The target was a DUF3006 domain-containing protein from unclassified Halobacteriales, possibly a single domain of it.

Target sequence: MVQCWLVERDYGSRNLITLVYATPDGEREHRKEIPVTAIRNGAVTVTAAKAIDETDLTAAADPDRYRQEIERLRDEHEPDDTL

Starting nanobody, numbered sequentially along the chain: QVQLQESGGGLVQAGGSLRLSCAASERSSDISTVGWFRQGPGKEREFAAAIDFILEKTYYADSVKGRFTISRDNDKNTVYLQMNSLKPDDTAVYYCAAASSGGFFWPYHPGSYKYWGQGTQVTVSS

Co-folded model of the target and the binder:
Amino acid sequence: MVQCWLVERDYGSRNLITLVYATPDGEREHRKEIPVTAIRNGAVTVTAAKAIDETDLTAAADPDRYRQEIERLRDEHEPDDTL
Amino acid sequence: QVQLQESGGGLVQAGGSLRLSCAASERSSDISTVGWFRQGPGKEREFAAAIDFILEKTYYADSVKGRFTISRDNDKNTVYLQMNSLKPDDTAVYYCAAASSGGFFWPYHPGSYKYWGQGTQVTVSS
Repeated sequence: MVQCWLVERDYGSRNLITLVYATPDGEREHRKEIPVTAIRNGAVTVTAAKAIDETDLTAAADPDRYRQEIERLRDEHEPDDTL
Repeated sequence: QVQLQESGGGLVQAGGSLRLSCAASERSSDISTVGWFRQGPGKEREFAAAIDFILEKTYYADSVKGRFTISRDNDKNTVYLQMNSLKPDDTAVYYCAAASSGGFFWPYHPGSYKYWGQGTQVTVSS
């Protein structure tokens, strides 16, 4: 399990949201699409960070940008802060 | 290109109320979040409140929770910030800002916002 931070939130459609969590070095990510209604109704809670199994991580799409944003996020948020 | 216009600022006594408005020049499906930021004398610009249209969630800085309420007129391109129980420390230029639906953003972070208004002055006297 690795603590990963929310580095991207993309509303690709009005029905789905893409969430990207990245490792602190920015090198690996977990990318998942979630129905917007699941967040609205509380079935899914979106936190600033979450623990992710290493086997679920893949190479990050934008390592340098993600690393820089994680530095900012860790200064501004507790891991369990919610969106 | 979206243009934002704030209104409703002014001078008010401590304990009073003001309602700020942020009107957008056009409705855009690209805009998912409107936020309010403020900059007091000699201070850095800081987050006050935001409303996410997609998630239907509101966000508040700790310093304004319980006193400020952000809302949206569903039929208009307008977001409101109702400010109650105002204190001298709330004196600032208040800016509205809008974020696009794609890419990287957090409602608290000014770098997440693509469009910015010119600001409206709020002054709270003793």

All structures and binding outcomes here were predicted by computation, and none was measured.

The first step swapped the nanobody's aspartate 52 to arginine, and predicted binding was sharply reduced. In CDR2, Asp52 had formed a salt bridge with the target's Arg9 and a hydrogen bond to its Tyr11. The variant could not be placed reliably on the target, plausibly because one positive charge now faced another. The starting sequence remained the working design.

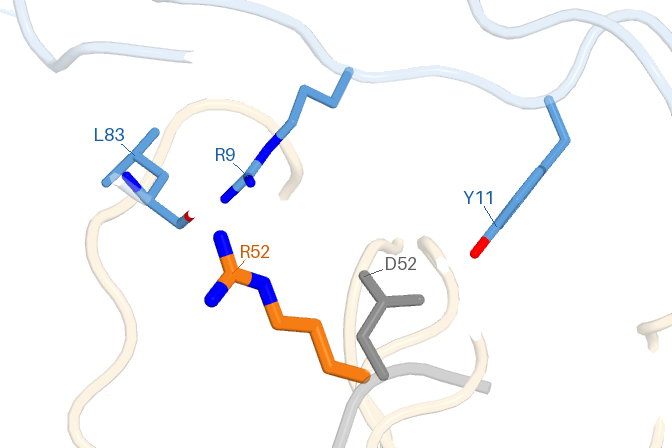
Aspartate 52 to arginine near target Arg9, Tyr11 and Leu83, with the old side chain gray, the new one orange and target residues blue. The close-ups each come from a single predicted structure, whose polar contacts are dashed; the text counts only contacts that most of the models share.

Step 2 swapped glutamate 56 to leucine in CDR2 and proline 107 to phenylalanine in CDR3, leaving predicted binding essentially unchanged. Leu56 still lay against the target's Arg40 but could not keep the salt bridge, while Phe107 met target Leu83 as the proline had. That salt bridge therefore seemed dispensable, although the second swap could have masked its loss. Neither swap was kept.

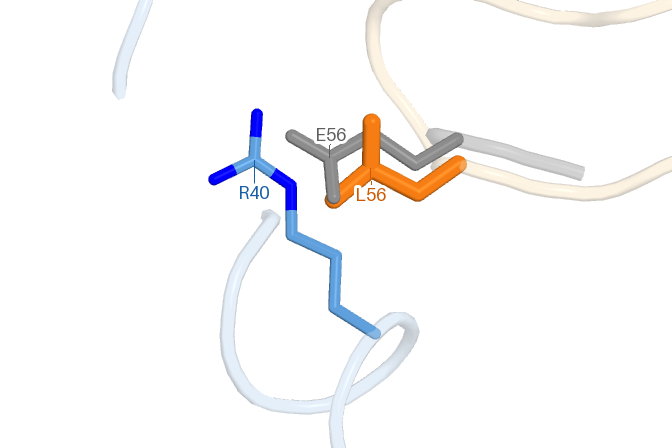
Glutamate 56 to leucine beside target Arg40.

Step 3, glycine 102 to phenylalanine with proline 107 to arginine, was about level by the score and was not adopted. Both sat in CDR3, where Phe102 leaned on the target's Asp10 and Arg107 hydrogen-bonded to the backbone of its Thr82. The loop also gained backbone hydrogen bonds to target Arg9, but the nanobody's Lys57 lost one to target Leu83. The added contacts brought no net benefit.

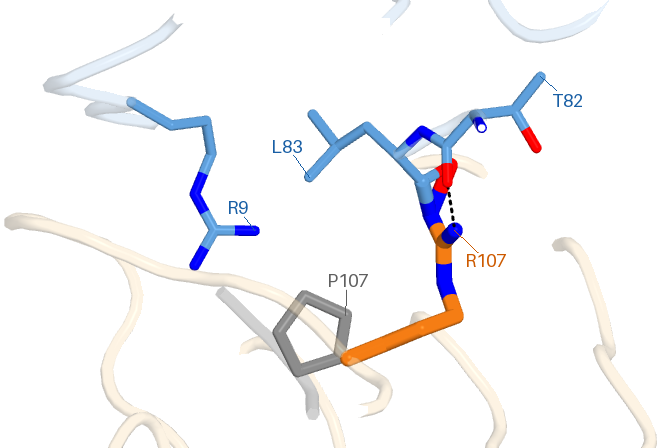
Proline 107 to arginine with target Arg9, Thr82 and Leu83.

In step 4, aspartate 52 to glycine and serine 101 to glycine together greatly reduced predicted binding. Ser101 in CDR3 had rested on the target's Tyr11 and paired with its backbone, and no dependable binding mode remained. Losing the Asp52 carboxylate was a likely cause, though a more flexible CDR3 may have contributed. Both swaps were discarded.

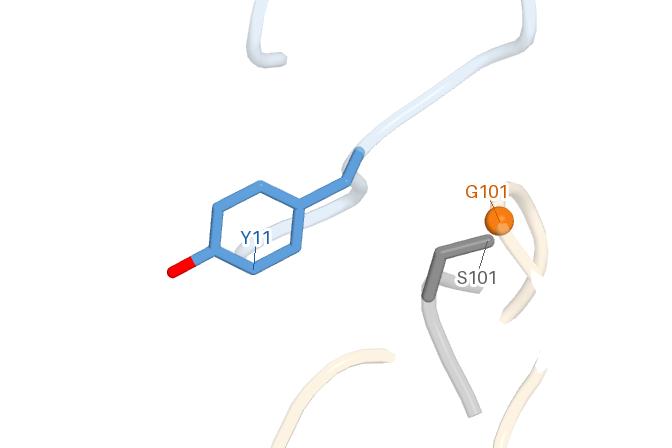
Serine 101 to glycine beside target Tyr11.

Isoleucine 54 to leucine, in step 5, left predicted binding about the same. This CDR2 residue kept its contact with the target's Tyr11 and its backbone hydrogen bond to target Arg40, but no longer reached target Val36. The small hydrophobic contact apparently mattered little. Ile54 stayed.

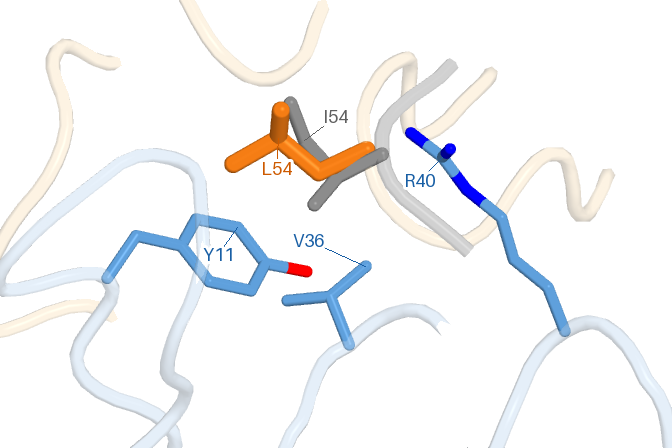
Isoleucine 54 to leucine among target Tyr11, Val36 and Arg40.

Step 6 combined serine 101 to asparagine with phenylalanine 105 to alanine, and predicted binding improved. Asn101 preserved the serine's contacts with the target's Tyr11. Phe105 had lain against target Arg9, whereas Ala105 settled along the target strand at Leu6, Val7 and Glu8, pairing backbone to backbone with Val7. The nanobody's Gly103 paired likewise with target Arg9. Removing the ring may have let CDR3 approach the strand, although the two swaps were not tested apart. This became the working design.

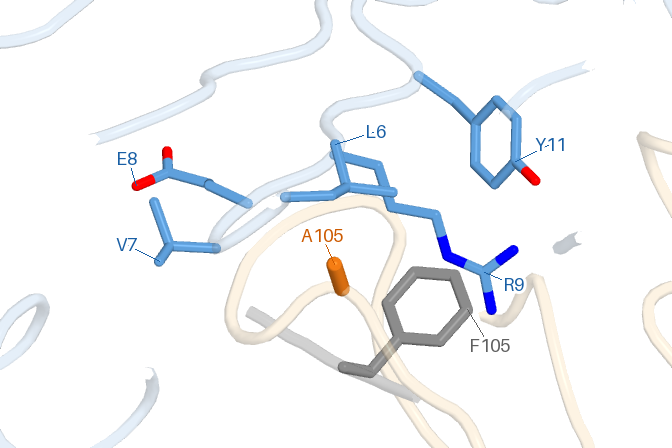
Phenylalanine 105 to alanine with target Leu6, Val7, Glu8, Arg9 and Tyr11.

Step 7 tried asparagine 101 to tyrosine and alanine 105 to phenylalanine, a pair that was inferior by the score. The nanobody shifted on the target. Tyr101 lay against target Arg14 instead of pairing with Tyr11, and Phe105 left target Val7 for Arg9 and Tyr11. The nanobody's Gly103 and Trp106 also lost hydrogen bonds to the strand. The two rings seemed to push the loop out of register, and neither was kept.

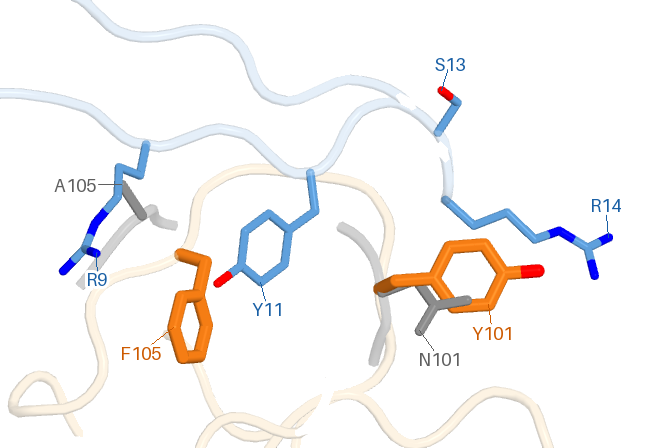
Alanine 105 to phenylalanine and asparagine 101 to tyrosine near target Arg9, Tyr11 and Arg14, with the old binder laid onto the new pose.

With aspartate 52 to histidine and tyrosine 108 to arginine, step 8 was far inferior by the score and was dropped. Tyr108 in CDR3 had rested against the target's His77, and the variant had no reliable placement. Histidine could not supply the negative charge that had paired with target Arg9, though the arginine swap may have shared the blame.

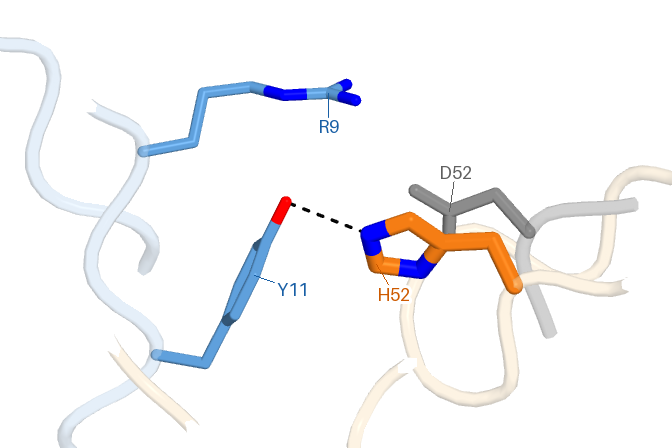
Aspartate 52 to histidine near target Arg9 and Tyr11.

Step 9 swapped only alanine 105 to threonine, which reduced predicted binding. Thr105 lost the alanine's hold on the target's Leu6, Val7 and Glu8, and merely grazed its Arg9 and Leu83. The nanobody's Asn101 and Trp106 also lost hydrogen bonds to the target backbone. Even a modest branched side chain appeared too bulky for close strand pairing, so Ala105 stayed.

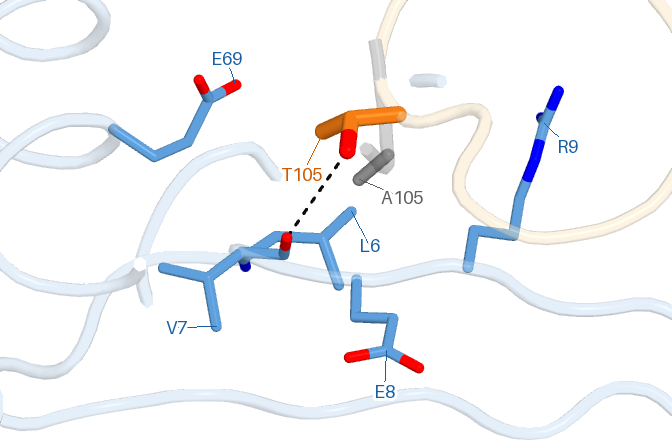
Alanine 105 to threonine near target Leu6, Val7, Glu8 and Arg9.

Predicted binding after step 10, phenylalanine 53 to tyrosine with glycine 111 to aspartate, was improved. Neither original residue had touched the target consistently. Tyr53 in CDR2 only brushed target Arg40, and Asp111 in CDR3 had no stable partner, so the contacts did not explain the gain. Both swaps entered the working design.

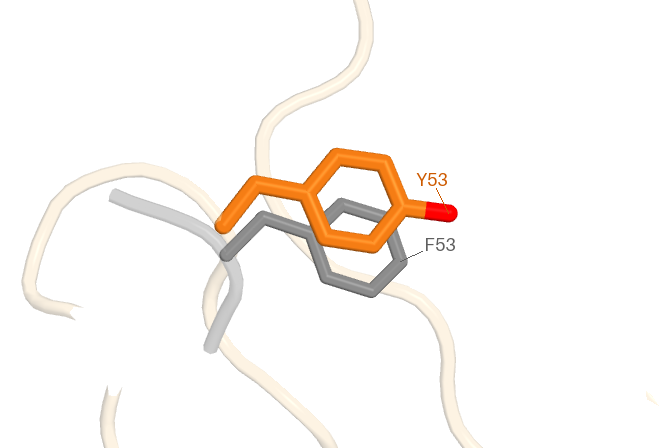
Phenylalanine 53 to tyrosine, with no target residue close enough to be drawn.

Step 11 swapped glycine 102 to lysine and phenylalanine 104 to proline, and the result was superior by the score. Lys102 lay against the target's Glu8 and Asp10, an acidic patch suited to a positive side chain. Pro104 gave up the phenylalanine's packing on target Arg65 and Glu69 and sat lightly by the strand. The nanobody's Ser32 and Ser100 gained hydrogen bonds to target Arg9, although Ala105 lost some packing. Favorable charge, a stiffer loop or both may have helped, and the pair was carried forward.

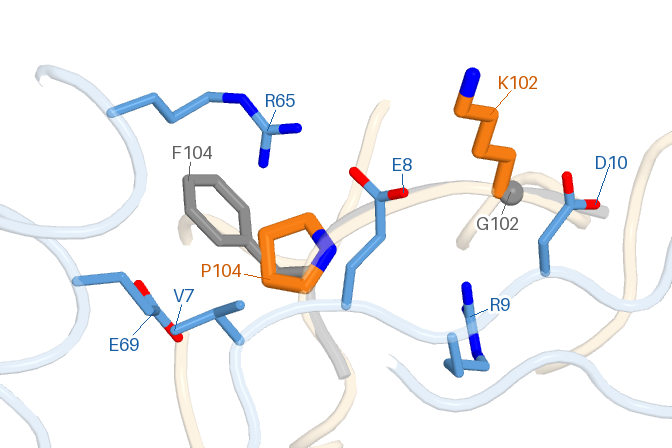
Phenylalanine 104 to proline and glycine 102 to lysine near target Glu8, Asp10, Arg65 and Glu69.

Threonine 33 to tryptophan and glycine 103 to asparagine, in step 12, reduced predicted binding by a wide margin. Trp33 in CDR1 pressed on the target's Arg9, which the threonine had only skimmed, and Asn103 kept the backbone pairing with it. Salt bridges formed from Asp52 to target Arg9 and from Lys102 to target Glu8, but the nanobody's Ser32 and Ser100 lost their bonds to Arg9. Crowding or loop strain was possible, though the contacts hardly accounted for so large a drop. The working design stood.

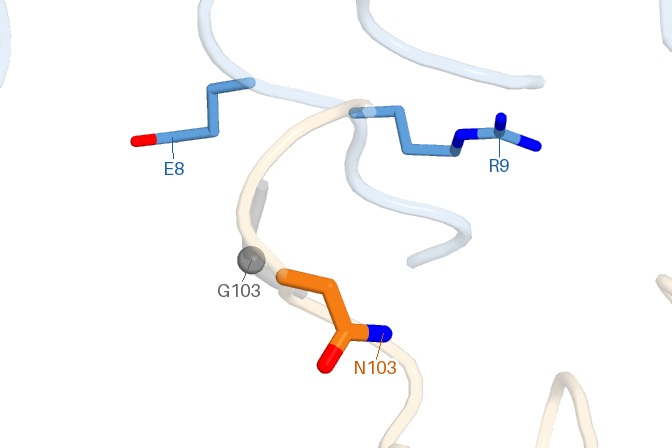
Glycine 103 to asparagine beside target Glu8 and Arg9.

Step 13, lysine 102 to arginine with proline 104 to phenylalanine, was inferior by the score. Arg102 formed a salt bridge with the target's Glu8 but also came near the target's positively charged Arg31. Phe104 recovered the packing on target Arg65 and Glu69. Repulsion or the loss of proline's rigidity may have outweighed the new contacts, and both swaps were set aside.

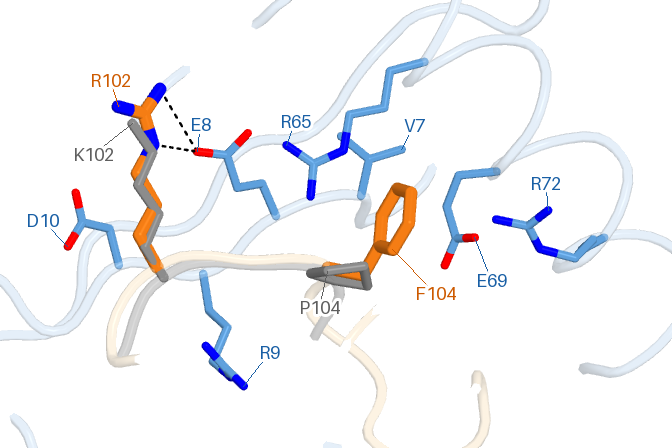
Proline 104 to phenylalanine and lysine 102 to arginine near target Glu8, Asp10, Arg65 and Glu69.

In step 14, aspartate 52 to serine and proline 107 to phenylalanine left predicted binding much reduced. Asp52 had been hydrogen-bonded to the target's Tyr11, and Pro107 had just reached its Leu83. The variant found no convincing binding mode and was discarded. Since Phe107 had been tolerated in step 2, suspicion fell on the serine, which was polar but uncharged.

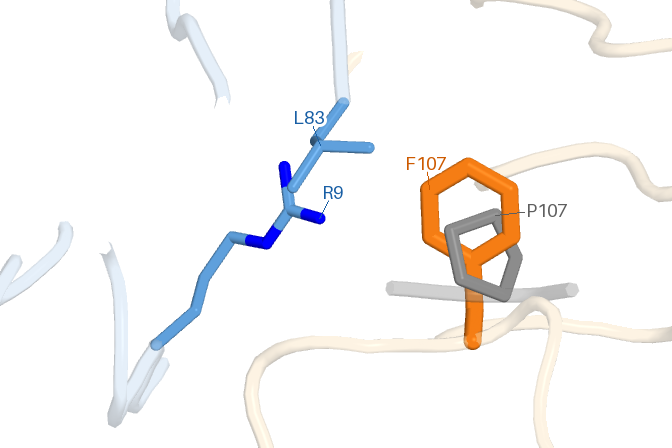
Proline 107 to phenylalanine near target Arg9 and Leu83.

Step 15 paired serine 32 to glutamate with isoleucine 54 to tyrosine, and predicted binding was reduced. Glu32 in CDR1 replaced a hydrogen bond to the target's Arg9 with a salt bridge, while Tyr54 stayed on target Tyr11 and Arg14 but lost Val36. In CDR3, Asn101 lost a bond to target Arg9 and Lys102 left target Glu8. The larger side chains may have disturbed the neighboring loop, and neither was adopted.

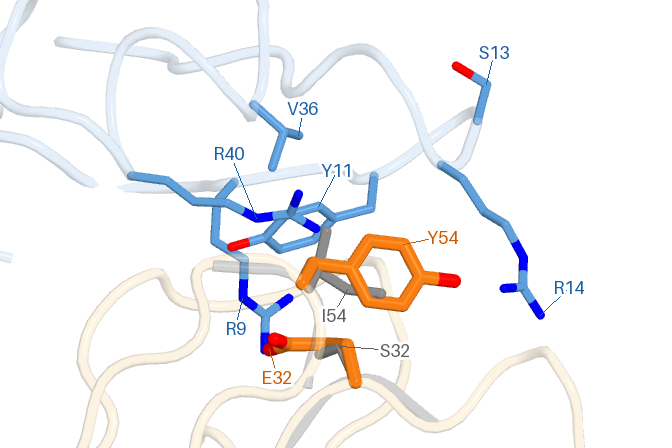
Isoleucine 54 to tyrosine and serine 32 to glutamate near target Arg9, Tyr11, Arg14 and Val36.

Swapping threonine 33 to tyrosine and proline 107 to isoleucine in step 16 gave a design inferior by the score. Tyr33 hydrogen-bonded to the target's Arg9 and lay against both it and Tyr11, while Ile107 remained marginal at target Leu83. As in step 12, a ring at position 33 coincided with the nanobody's Ser32 losing its bond to Arg9, suggesting competition for space. The swaps were not kept.

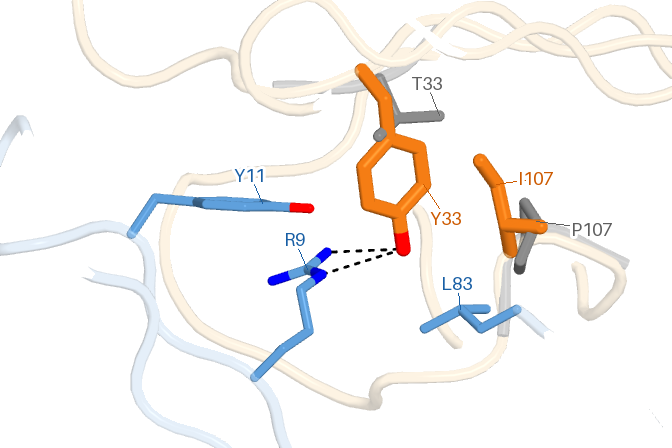
Threonine 33 to tyrosine and proline 107 to isoleucine near target Arg9, Tyr11 and Leu83.

Step 17 swapped histidine 109 to tyrosine in CDR3 and improved predicted binding. Like the histidine, Tyr109 lay on the target's helical Arg72 and Glu76 and hydrogen-bonded to its Glu76 and His77, although the bond to Arg72 was lost. Elsewhere, the nanobody's Ile31 and Asn101 gained bonds to target Arg14, and Ala105 paired again with target Val7. The longer aromatic side chain may have seated the whole loop better. Tyr109 joined the working design.

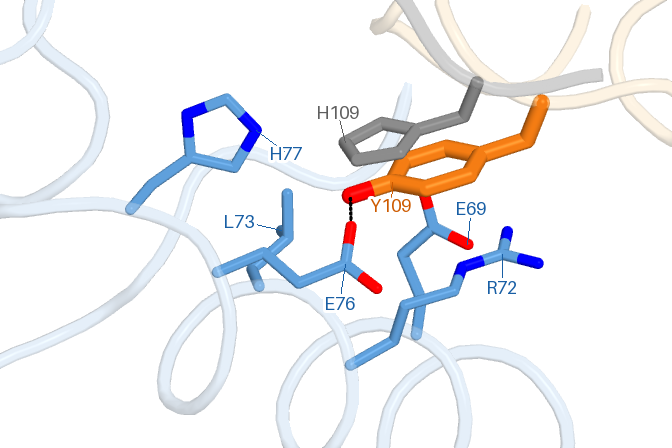
Histidine 109 to tyrosine with target Arg72, Glu76 and His77.

Tyrosine 59 to leucine, in step 18, reduced predicted binding and was not retained. The CDR2 tyrosine had packed against the target's terminal Leu83, which leucine scarcely reached. The nanobody's Leu55 and Lys57 lost contacts with that residue too, so the broad ring probably helped hold the end of the target chain in place.

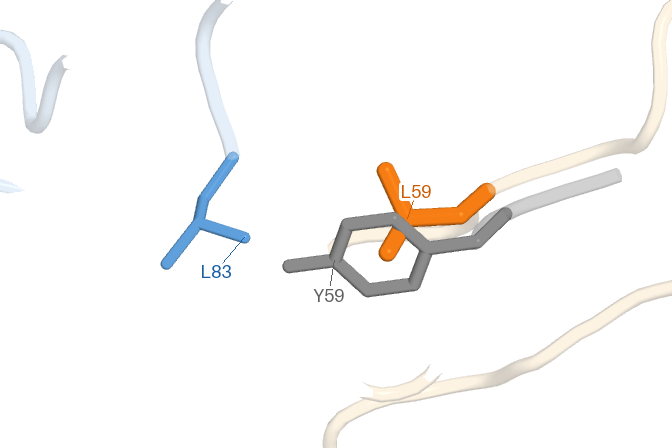
Tyrosine 59 to leucine beside target Leu83.

The best design overall came from step 17. It carried Tyr53, Asn101, Lys102, Pro104, Ala105, Tyr109 and Asp111, had a confidently modelled interface, and was far superior to the start by the score.

Final nanobody: QVQLQESGGGLVQAGGSLRLSCAASERSSDISTVGWFRQGPGKEREFAAAIDYILEKTYYADSVKGRFTISRDNDKNTVYLQMNSLKPDDTAVYYCAAASNKGPAWPYYPDSYKYWGQGTQVTVSS

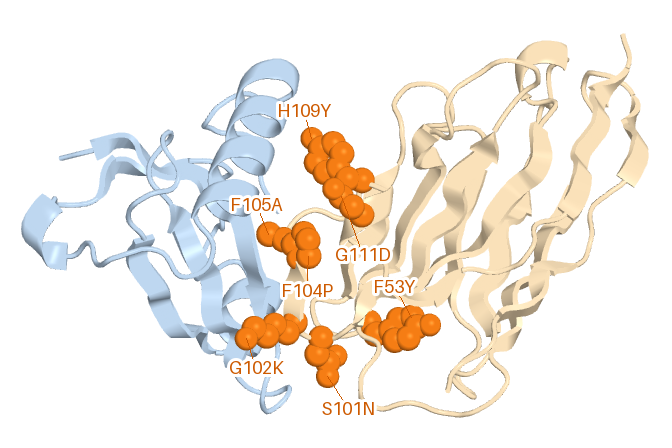
The whole final complex, with the target pale blue, the binder pale orange and side chains that differ from the start as orange spheres.

The predictions favored a nanobody built around the target's stretch from Leu6 to Tyr11. Asp52 supplied a negative charge for target Arg9 and a hydrogen bond to target Tyr11, and every variant lacking it lost a reliable placement. CDR3 followed that stretch through backbone bonds from Asn101, Gly103 and a small Ala105. Lys102 near the target's acidic residues was favored in combination with Pro104.

Around this core, the favored design had aliphatic side chains at 54 and 55 against target Tyr11, an aromatic Tyr59 against target Leu83, and Tyr108 and Tyr109 covering the target from Arg72 to His77. Trp106, never varied, lay among the target's Leu6, Ala48, Leu73 and Leu83. The predictions argued against replacing Asp52 or Tyr59 and against enlarging residue 105, and less firmly against rings at 33, since those came only in paired swaps. Extra salt bridges did not reliably improve predicted binding, and a close fit of the loop backbone appeared to count for more.